Scientist: Our target is the VRR-NUC domain-containing protein from Burkholderia, possibly just one domain of it. VRR-NUC domains belong to a family of nucleases.
Target sequence: MKKLSTLEHEIEDRLVLGLARAGHLCLKFISPGFPGVPDRIVLTADGRVFFIECKAPNMPLRRTQPAVLGLLRKMGHRVEVIDTFAQVEQILAEVCA
The binder is an antibody Fv, numbered sequentially along each chain. Starting heavy and light chains: VH: EVQLVQSGAEVKKPGASVKVSCKASGYTSRYPYPHWVRQAPGQGLEWMGRINIKNGKTNYAQKFQGRVTMTRDTSISTAYMELSRLRSDDTAVYYCARAMMKYWGQGTLVTVSS VL: QSVLTQPPSVSEAPRQRVTISCSGSSSNDNLDNVHWYQQLPGKAPKLLIYYEDFRPAGVSDRFSGSKSGTSASLAISGLQSEDEADYYCAAPDLIRKTTVFGGGTKLTVL

Predicted complex (target, then binder):
């Protein structure tokens, strides 16, 4: 059986590769001193910015993540939590020129 | 489930114009690019253009530049393709498609005959 | 505008494997971001492969995509009679912000 960490890595890899193929940047998002930020920040070729947290299927968010993701959404930022290849497909369809 | 429903078949004379509609239902607000693709009888797929439903900007295939106009009405989730100065070789099935051309309408037959 | 070249037809026996090629124009551009579509007679096209080698949910793993330089390929393994269809590649032209289809390939399973 595939490990859950292997599935999360495969989902993230397809997201990153697919966004690059679509002409966008999907960068690792790191905020030292402020834990719980989403894993990825997406910068689209047409100037949009949004955040993505990748999880293995059925894995819960880390303890600080729900609060931080909620805060980002309340501030008006788009934040997605994905754990399936179908969700990657949907994101890619949304940003495909 | 995303669905794209197109207007019905049309018969036109050479020199006329045709306007085909494509109404989206389901969770389509996140797919900003309706595409239009046509297929003449017995022929392959031919990309005509696309429109960004958010801002109305269009990109057309060079072959159709000056004859095609793509528009949208966001209040009724509908995209339009208008082709002018029709000639007999414009006889084709016209499709709308969205989301990497994953979702396709049923097609609209336009027949141009004298 | 870019041109995508596909063979007009291919044929192969049931249960065998066939490949369908899609080549970019004689310009120096690499062929990137190719999608593949199946069109059964009288039907709208169906997306089989997107962004070179990604398979949509619900598409059989008998279908696969690959790319090498200026060429892309669709492979169909375990051929079945219901695979008889026309197959199209499509690729964006990032400079003109347009898309182009290949000419299509008719697959016959004999």
């Amino acid at each position: 059986m595939k490990k859950l960490s292997t599935l999360e890595h495969e989902i993230e890899d397809r997201l990153v590769l697919g966004l690059a193929r679509a002409g966008h940047l999907c960068l690792k998002f790191i905020s030292p001193g402020f834990p719980g930020v989403p894993d990825r920040i997406v910068l689209t070729a047409d100037g949009r910015v949004f955040f993505i947290e990748c999880k293995a299927p059925n894995m819960p968010l880390r303890r600080t993540q729900p609060a931080v993701l909620g805060l980002l959404r309340k501030m008006g930022h788009r934040v997605e939590v994905i754990d399936t290849f179908a969700q990657v497909e949907q994101i890619l369809a949304e940003v495909c020129a | 489930e995303v669905q794209l429903v197109q207007s019905g078949a049309e018969v036109k004379k050479p020199g006329a114009s045709v306007k085909v509609s494509c109404k989206a239902s389901g969770y389509t607000s996140r797919y900003p690019y309706p595409h239009w693709v046509r297929q003449a009888p017995g022929q392959g797929l031919e990309w005509m253009g696309r429109i960004n439903i958010k801002n109305g900007k269009t990109n057309y295939a060079q072959k159709f530049q000056g004859r095609v106009t793509m528009t949208r009405d966001t209040s009724i989730s509908t995209a339009y393709m208008e082709l002018s100065r029709l000639r007999s070789d414009d006889t084709a099935v016209y499709y709308c498609a969205r989301a990497m051309m994953k979702y396709w309408g049923q097609g609209t037959l336009v027949t141009v005959s004298s | 505008q870019s041109v995508l070249t596909q063979p007009p037809s291919v044929s192969e026996a049931p249960r065998q494997r066939v490949t369908i090629s899609c080549s970019g124009s004689s310009s120096n551009d690499n062929l990137d971001n190719v999608h593949w579509y199946q069109q059964l007679p009288g039907k709208a096209p169906k997306l089989l492969i997107y962004y070179e080698d990604f398979r949509p949910a619900g598409v059989s793993d008998r279908f696969s995509g690959s790319k090498s330089g200026t060429s892309a390929s669709l492979a169909i393994s375990g051929l079945q009679s219901e695979d008889e269809a026309d197959y199209y590649c499509a690729a964006p032209d990032l400079i003109r912000k347009t898309t182009v289809f290949g000419g299509g390939t008719k697959l016959t399973v004999l």
Where does it sit?

Colleague: On two neighbouring stretches of the target. One is a helix running through R14, L17, G18, R21 and A22. The other is the C-terminal end, from E89 to A97, with E80 close by. The surface mixes charged residues with small nonpolar ones. Structures and outcomes here are all computed, from models and interface scoring; nothing was measured in a laboratory.

Scientist: The start is our first reference. Could heavy-chain Y31A, in CDR-H1, weaken the interaction with the target?

Colleague: Unlikely; predicted binding stays similar, and the reference stands. Y31 lies against target Q90, A93 and E94, while A31 keeps only E94. Nearby, heavy-chain R30 gains a backbone hydrogen bond to R48 and contact with R78, and the H35 side chain bonds to the backbone of A97. Those gains may offset the lost ring.

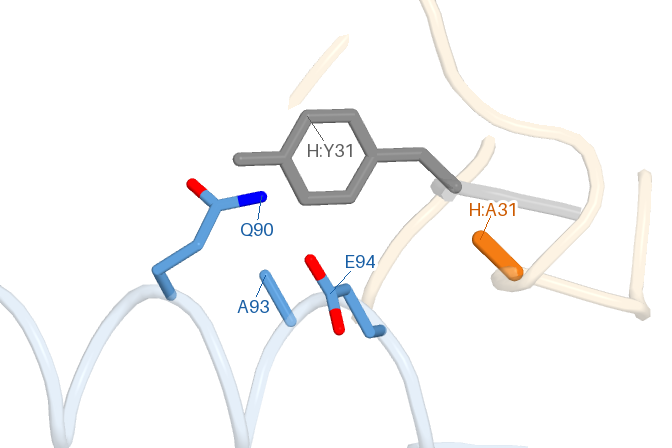
Heavy-chain Y31A, with the old side chain in gray, the new one in orange and target residues Q90, A93 and E94 in blue. These views use one predicted model apiece and draw its polar contacts as dashes; some don't hold up in repeat predictions, and the text doesn't count them.

Scientist: What's the verdict on light-chain Y50S, in the framework, together with A57S in CDR-L2?

Colleague: Unfavourable, with much weaker predicted binding; the reference is unchanged. Y50 rests against target E89, and A57 only grazes it. The model can't place the variant reliably, so its new contacts can't be read. Serine's small side chain may give up useful contact at position 50, but the two edits can't be separated.

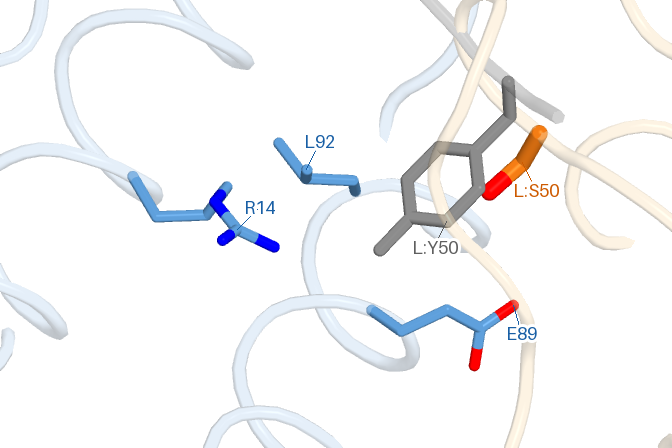
Light-chain Y50S, with target residues R14, E89 and L92.

Scientist: Is binding impaired by light-chain Y50W alone?

Colleague: Yes, impaired, by prediction, so Y50 stays. W50 actually touches more of the target: L92 and A93 as well as E89. But heavy-chain M100 loses its contact with those same two residues. The larger ring probably displaces a neighbour rather than adding to it.

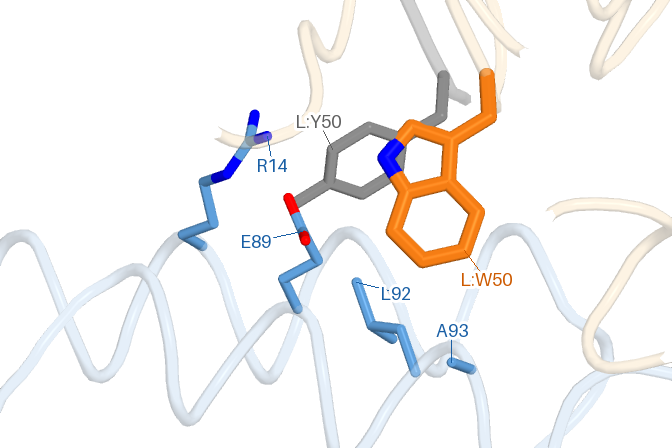
Light-chain Y50W, with target residues R14, E89, L92 and A93.

Scientist: Could heavy-chain R50W, in CDR-H2, plus light-chain F54E, in CDR-L2, boost affinity for the target?

Colleague: No, the pair likely reduces it, and by a lot; neither edit is kept. In the reference, R50 lies against target A97, and F54 covers R14, L17, G18 and L92. The variant has no trustworthy pose. A charged glutamate probably suits the nonpolar L17 and L92 poorly, though R50W may share the blame.

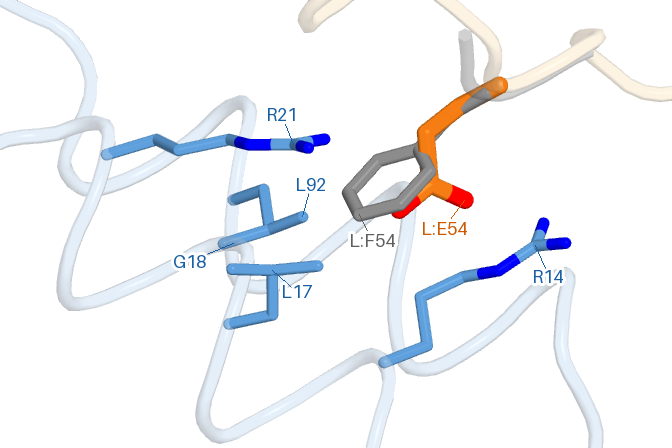
Light-chain F54E, laid onto the earlier design's pose, with target residues R14, L17, G18, R21 and L92.

Scientist: Say whether heavy-chain P32F, in CDR-H1, with light-chain L94P, in CDR-L3, raises binding.

Colleague: It does, by prediction, and this variant becomes the reference. P32 merely brushes target E94, whereas F32 lies against D46 and R48. Heavy-chain R30 gives up its salt bridge to E94 but gains a backbone hydrogen bond to R48 and contact with R78. Position 94 has no steady target contact before or after. The larger aromatic surface of F32 is the likelier source of the gain, though the edits weren't split.

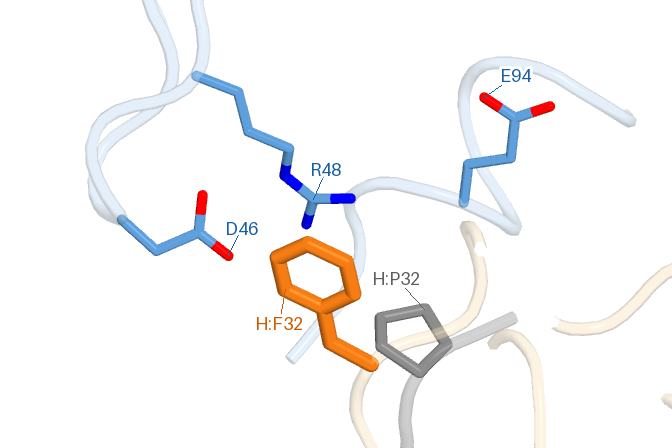
Heavy-chain P32F, with target residues D46, R48 and E94.

Scientist: Could heavy-chain R30G, in CDR-H1, and light-chain Y51G, in CDR-L2, weaken the interaction?

Colleague: Yes, the model expects them to weaken it severely, so both are dropped. R30 has a salt bridge to target E80 and touches R78 and E94, despite sharing R78's positive charge; G30 only skims E94. G51 keeps the backbone hydrogen bond to R21 but loses the ring's contact with R21 and A22. Glycine has no side chain to replace either set of contacts, and how much each loss costs is unknown.

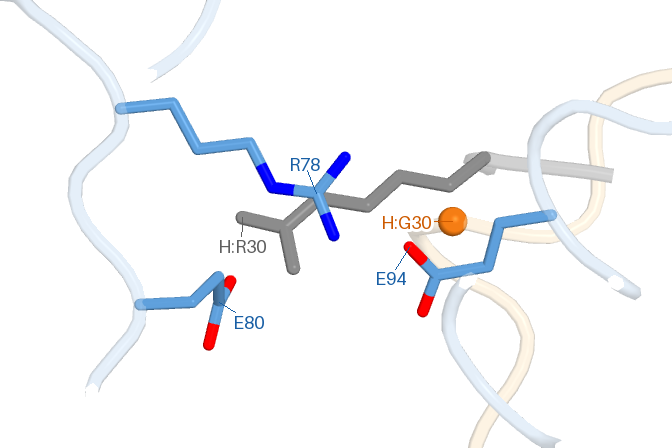
Heavy-chain R30G, with target residues R78, E80 and E94.

Scientist: What's the verdict on heavy-chain A99I, in CDR-H3, with light-chain P56W, in CDR-L2?

Colleague: Unfavourable: predicted binding is far weaker, and the reference holds. A99 sits against target A93, and P56 is at the fringe, near E89. The variant's pose is too uncertain to interpret. Both edits add bulk, which may not fit, but nothing shows which one matters more.

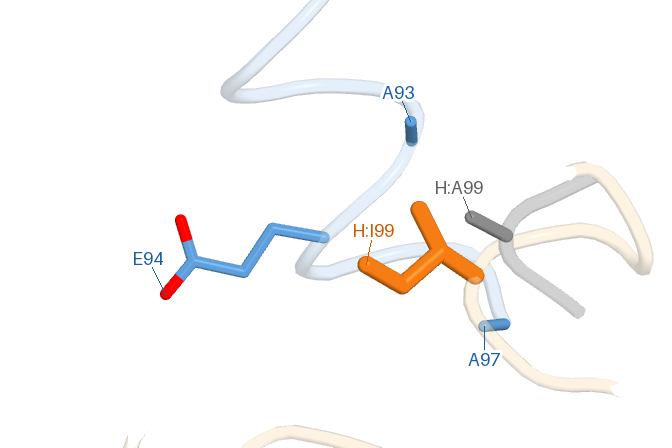
Heavy-chain A99I, with target residues A93, E94 and A97.

Scientist: Is binding impaired by light-chain E52Q, in CDR-L2?

Colleague: Not at all; it's predicted to improve, and E52Q joins the reference. E52 forms a salt bridge with target R21. Q52 replaces it with a hydrogen bond and rests against the same arginine. Light-chain Y50 also reaches L92, while N33 loses some contact with R21. Perhaps the neutral side chain suffices because light-chain D53 still offers R21 a negative charge, but the contacts don't settle it.

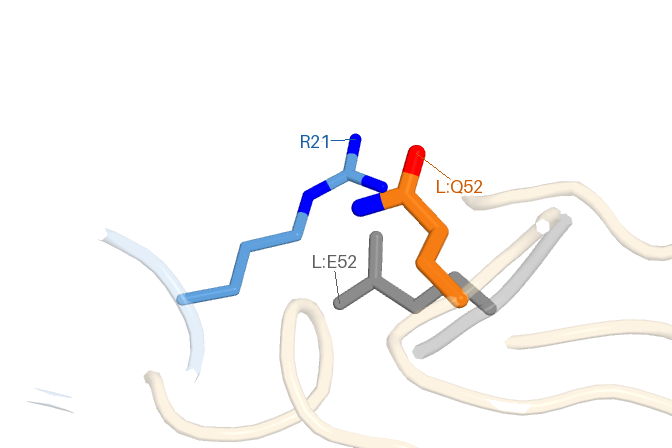
Light-chain E52Q, with target residue R21.

Scientist: Could heavy-chain Y33I, in CDR-H1, boost affinity?

Colleague: No, it likely reduces it, so Y33 remains. Y33 hydrogen-bonds to target D46 and lies against A97; I33 just grazes C96. Heavy-chain R30 and Y31 also lose hydrogen bonds, to R48 and Q90. Isoleucine is nonpolar and can't replace the bond to D46, which probably contributes to the loss.

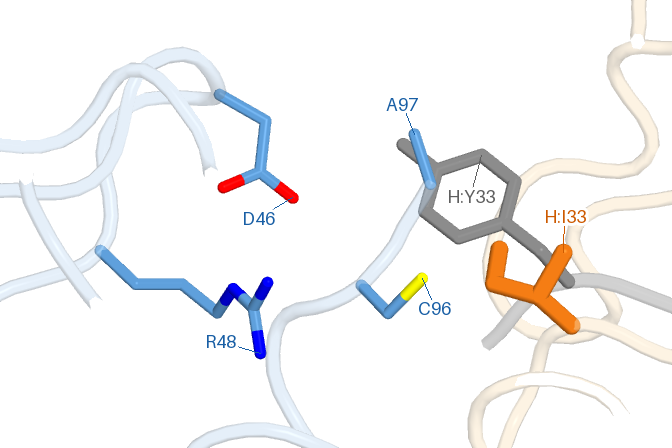
Heavy-chain Y33I, with target residues D46, R48, C96 and A97.

Scientist: Say whether heavy-chain R50A, in CDR-H2, raises binding.

Colleague: It doesn't; predicted binding falls, and R50 is retained. R50 lies along target A97, and A50 has no steady contact. The hydrogen bonds from R30 to R48 and from Y31 to Q90 disappear too. Alanine is probably too short to cover A97.

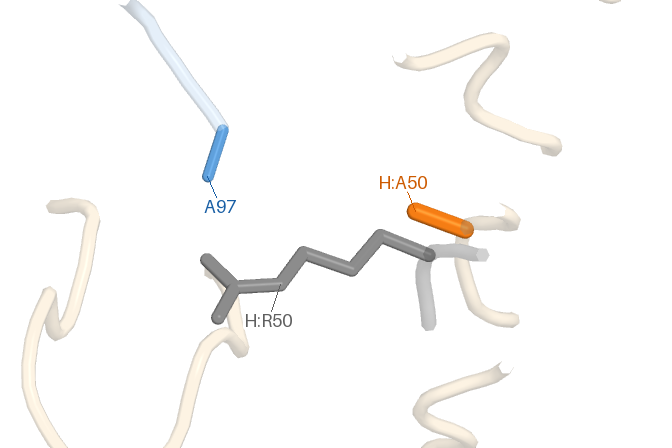
Heavy-chain R50A, with target residue A97.

Scientist: Could heavy-chain A99G, in CDR-H3, with light-chain P92M, in CDR-L3, weaken the interaction?

Colleague: Unlikely; the prediction is about level, and the reference stays put. G99 touches target A93 only lightly, but M92 now reaches A97, where P92 had no steady contact. Heavy-chain Y33 also gains contact with D46, and light-chain D32 with R21, while Y31 loses its bond to Q90. Small gains and losses may cancel out.

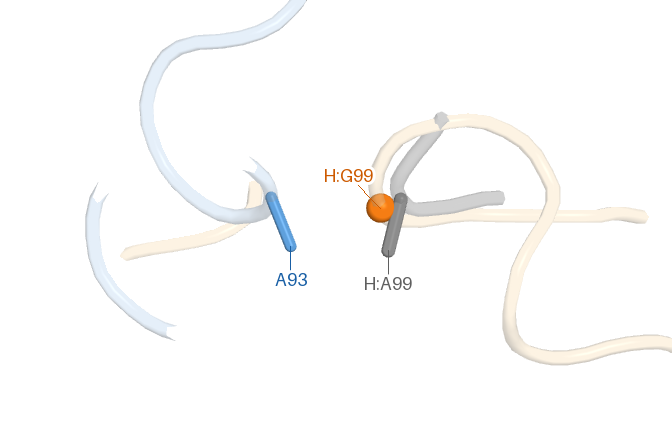
Heavy-chain A99G, with target residue A93.

Scientist: What's the verdict on heavy-chain M100I, in CDR-H3?

Colleague: Neutral. Predicted binding is essentially unchanged, and M100 stays. M100 covers target L92, A93 and C96; I100 keeps A93 and C96. Both side chains are nonpolar, which probably matters more here than their exact shape.

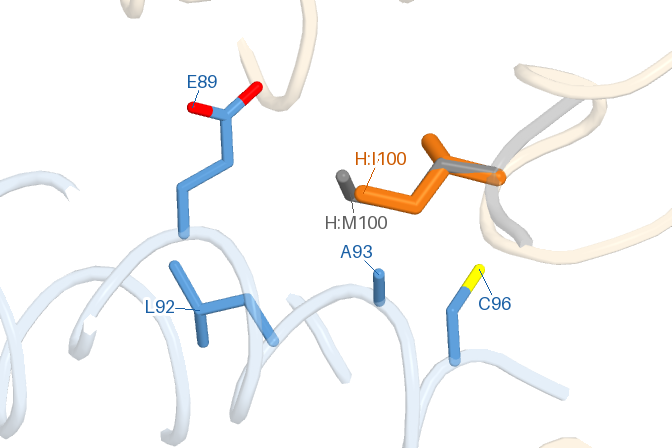
Heavy-chain M100I, with target residues E89, L92, A93 and C96.

Scientist: Is binding impaired by heavy-chain Y31F?

Colleague: No, it's preserved in the prediction, though the reference keeps Y31. F31 still rests against target A93 and E94 but loses the hydrogen bond to Q90. That bond probably adds little, in line with the level result for Y31A.

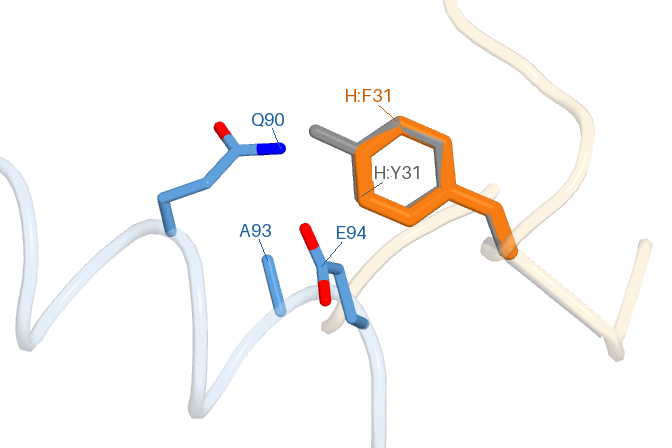
Heavy-chain Y31F, with target residues Q90, A93 and E94.

Scientist: Could heavy-chain Y33I boost affinity if light-chain Q52Y comes with it?

Colleague: No, the pair likely reduces it; neither is adopted. Y52 keeps both the hydrogen bond to target R21 and the contact with it. I33, however, has no steady contact, and R30 loses its contacts with R48 and R78. The loss of Y33 probably dominates, since Y33I is also unfavourable alone.

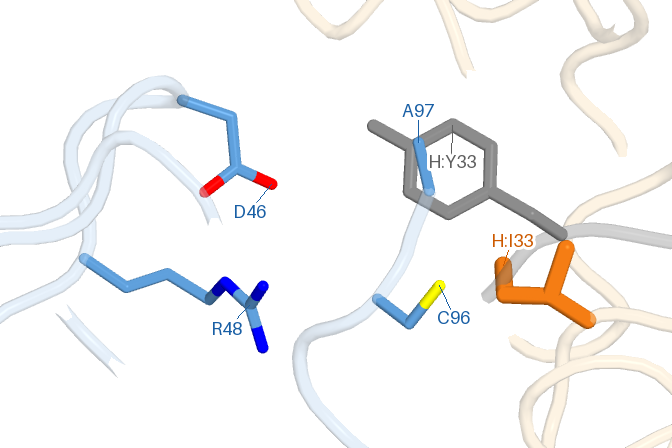
Heavy-chain Y33I, from the variant that also carries light-chain Q52Y, with target residues D46, R48, C96 and A97.

Scientist: Say whether heavy-chain Y31L with Y33M raises binding.

Colleague: It doesn't; the model has it lower, and the reference is kept. L31 still touches target A93 and E94 without the bond to Q90. M33 skims C96, losing the bond to D46 and the contact with A97. Position 33 is the likelier weak point, because position 31 tolerates other edits, but this pair wasn't separated.

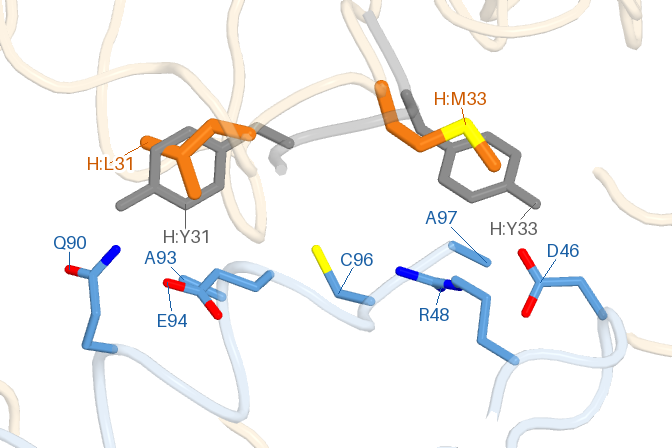
Heavy-chain Y31L and Y33M, with target residues D46, R48, Q90, A93, E94, C96 and A97.

Scientist: So which design finishes best?

Colleague: The reference carrying heavy-chain P32F and light-chain L94P and E52Q. It's predicted to bind far better than the start, with moderate confidence in the modelled interface.
Final heavy and light chains: VH: EVQLVQSGAEVKKPGASVKVSCKASGYTSRYFYPHWVRQAPGQGLEWMGRINIKNGKTNYAQKFQGRVTMTRDTSISTAYMELSRLRSDDTAVYYCARAMMKYWGQGTLVTVSS VL: QSVLTQPPSVSEAPRQRVTISCSGSSSNDNLDNVHWYQQLPGKAPKLLIYYQDFRPAGVSDRFSGSKSGTSASLAISGLQSEDEADYYCAAPDPIRKTTVFGGGTKLTVL

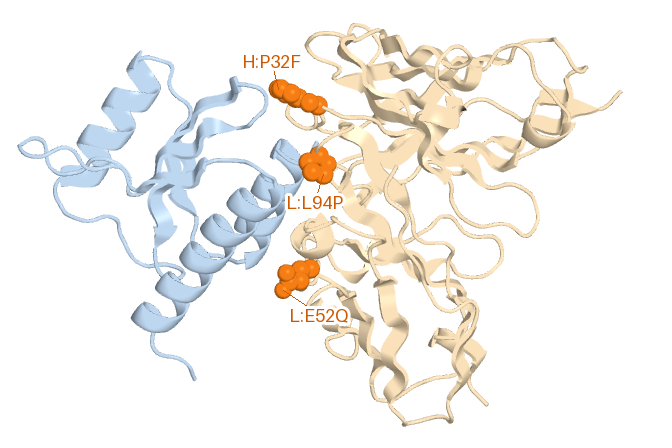
The whole final complex, target in pale blue and binder in pale orange, with side chains that differ from the start as orange spheres.

Scientist: What does this target want from a binder?

Colleague: On the heavy chain, the predictions favor tyrosine at 33, bonding to target D46 and lying against A97; isoleucine does worse. They also favor arginine over alanine at 50. Phenylalanine at 32 looks helpful beside D46 and R48, though it arrived with L94P. Position 31 is forgiving, and 100 accepts methionine or isoleucine. Position 99 seems to want a small residue, but both edits there came with others.

On the light chain, keep tyrosine at 50, since tryptophan does worse, and glutamine at 52, which beats glutamate against R21. An aromatic at 54 suits the patch around L17 and L92. Avoid a charge there, and avoid stripping heavy-chain R30 and light-chain Y51 to glycine, with the caution that those losses were only seen in pairs.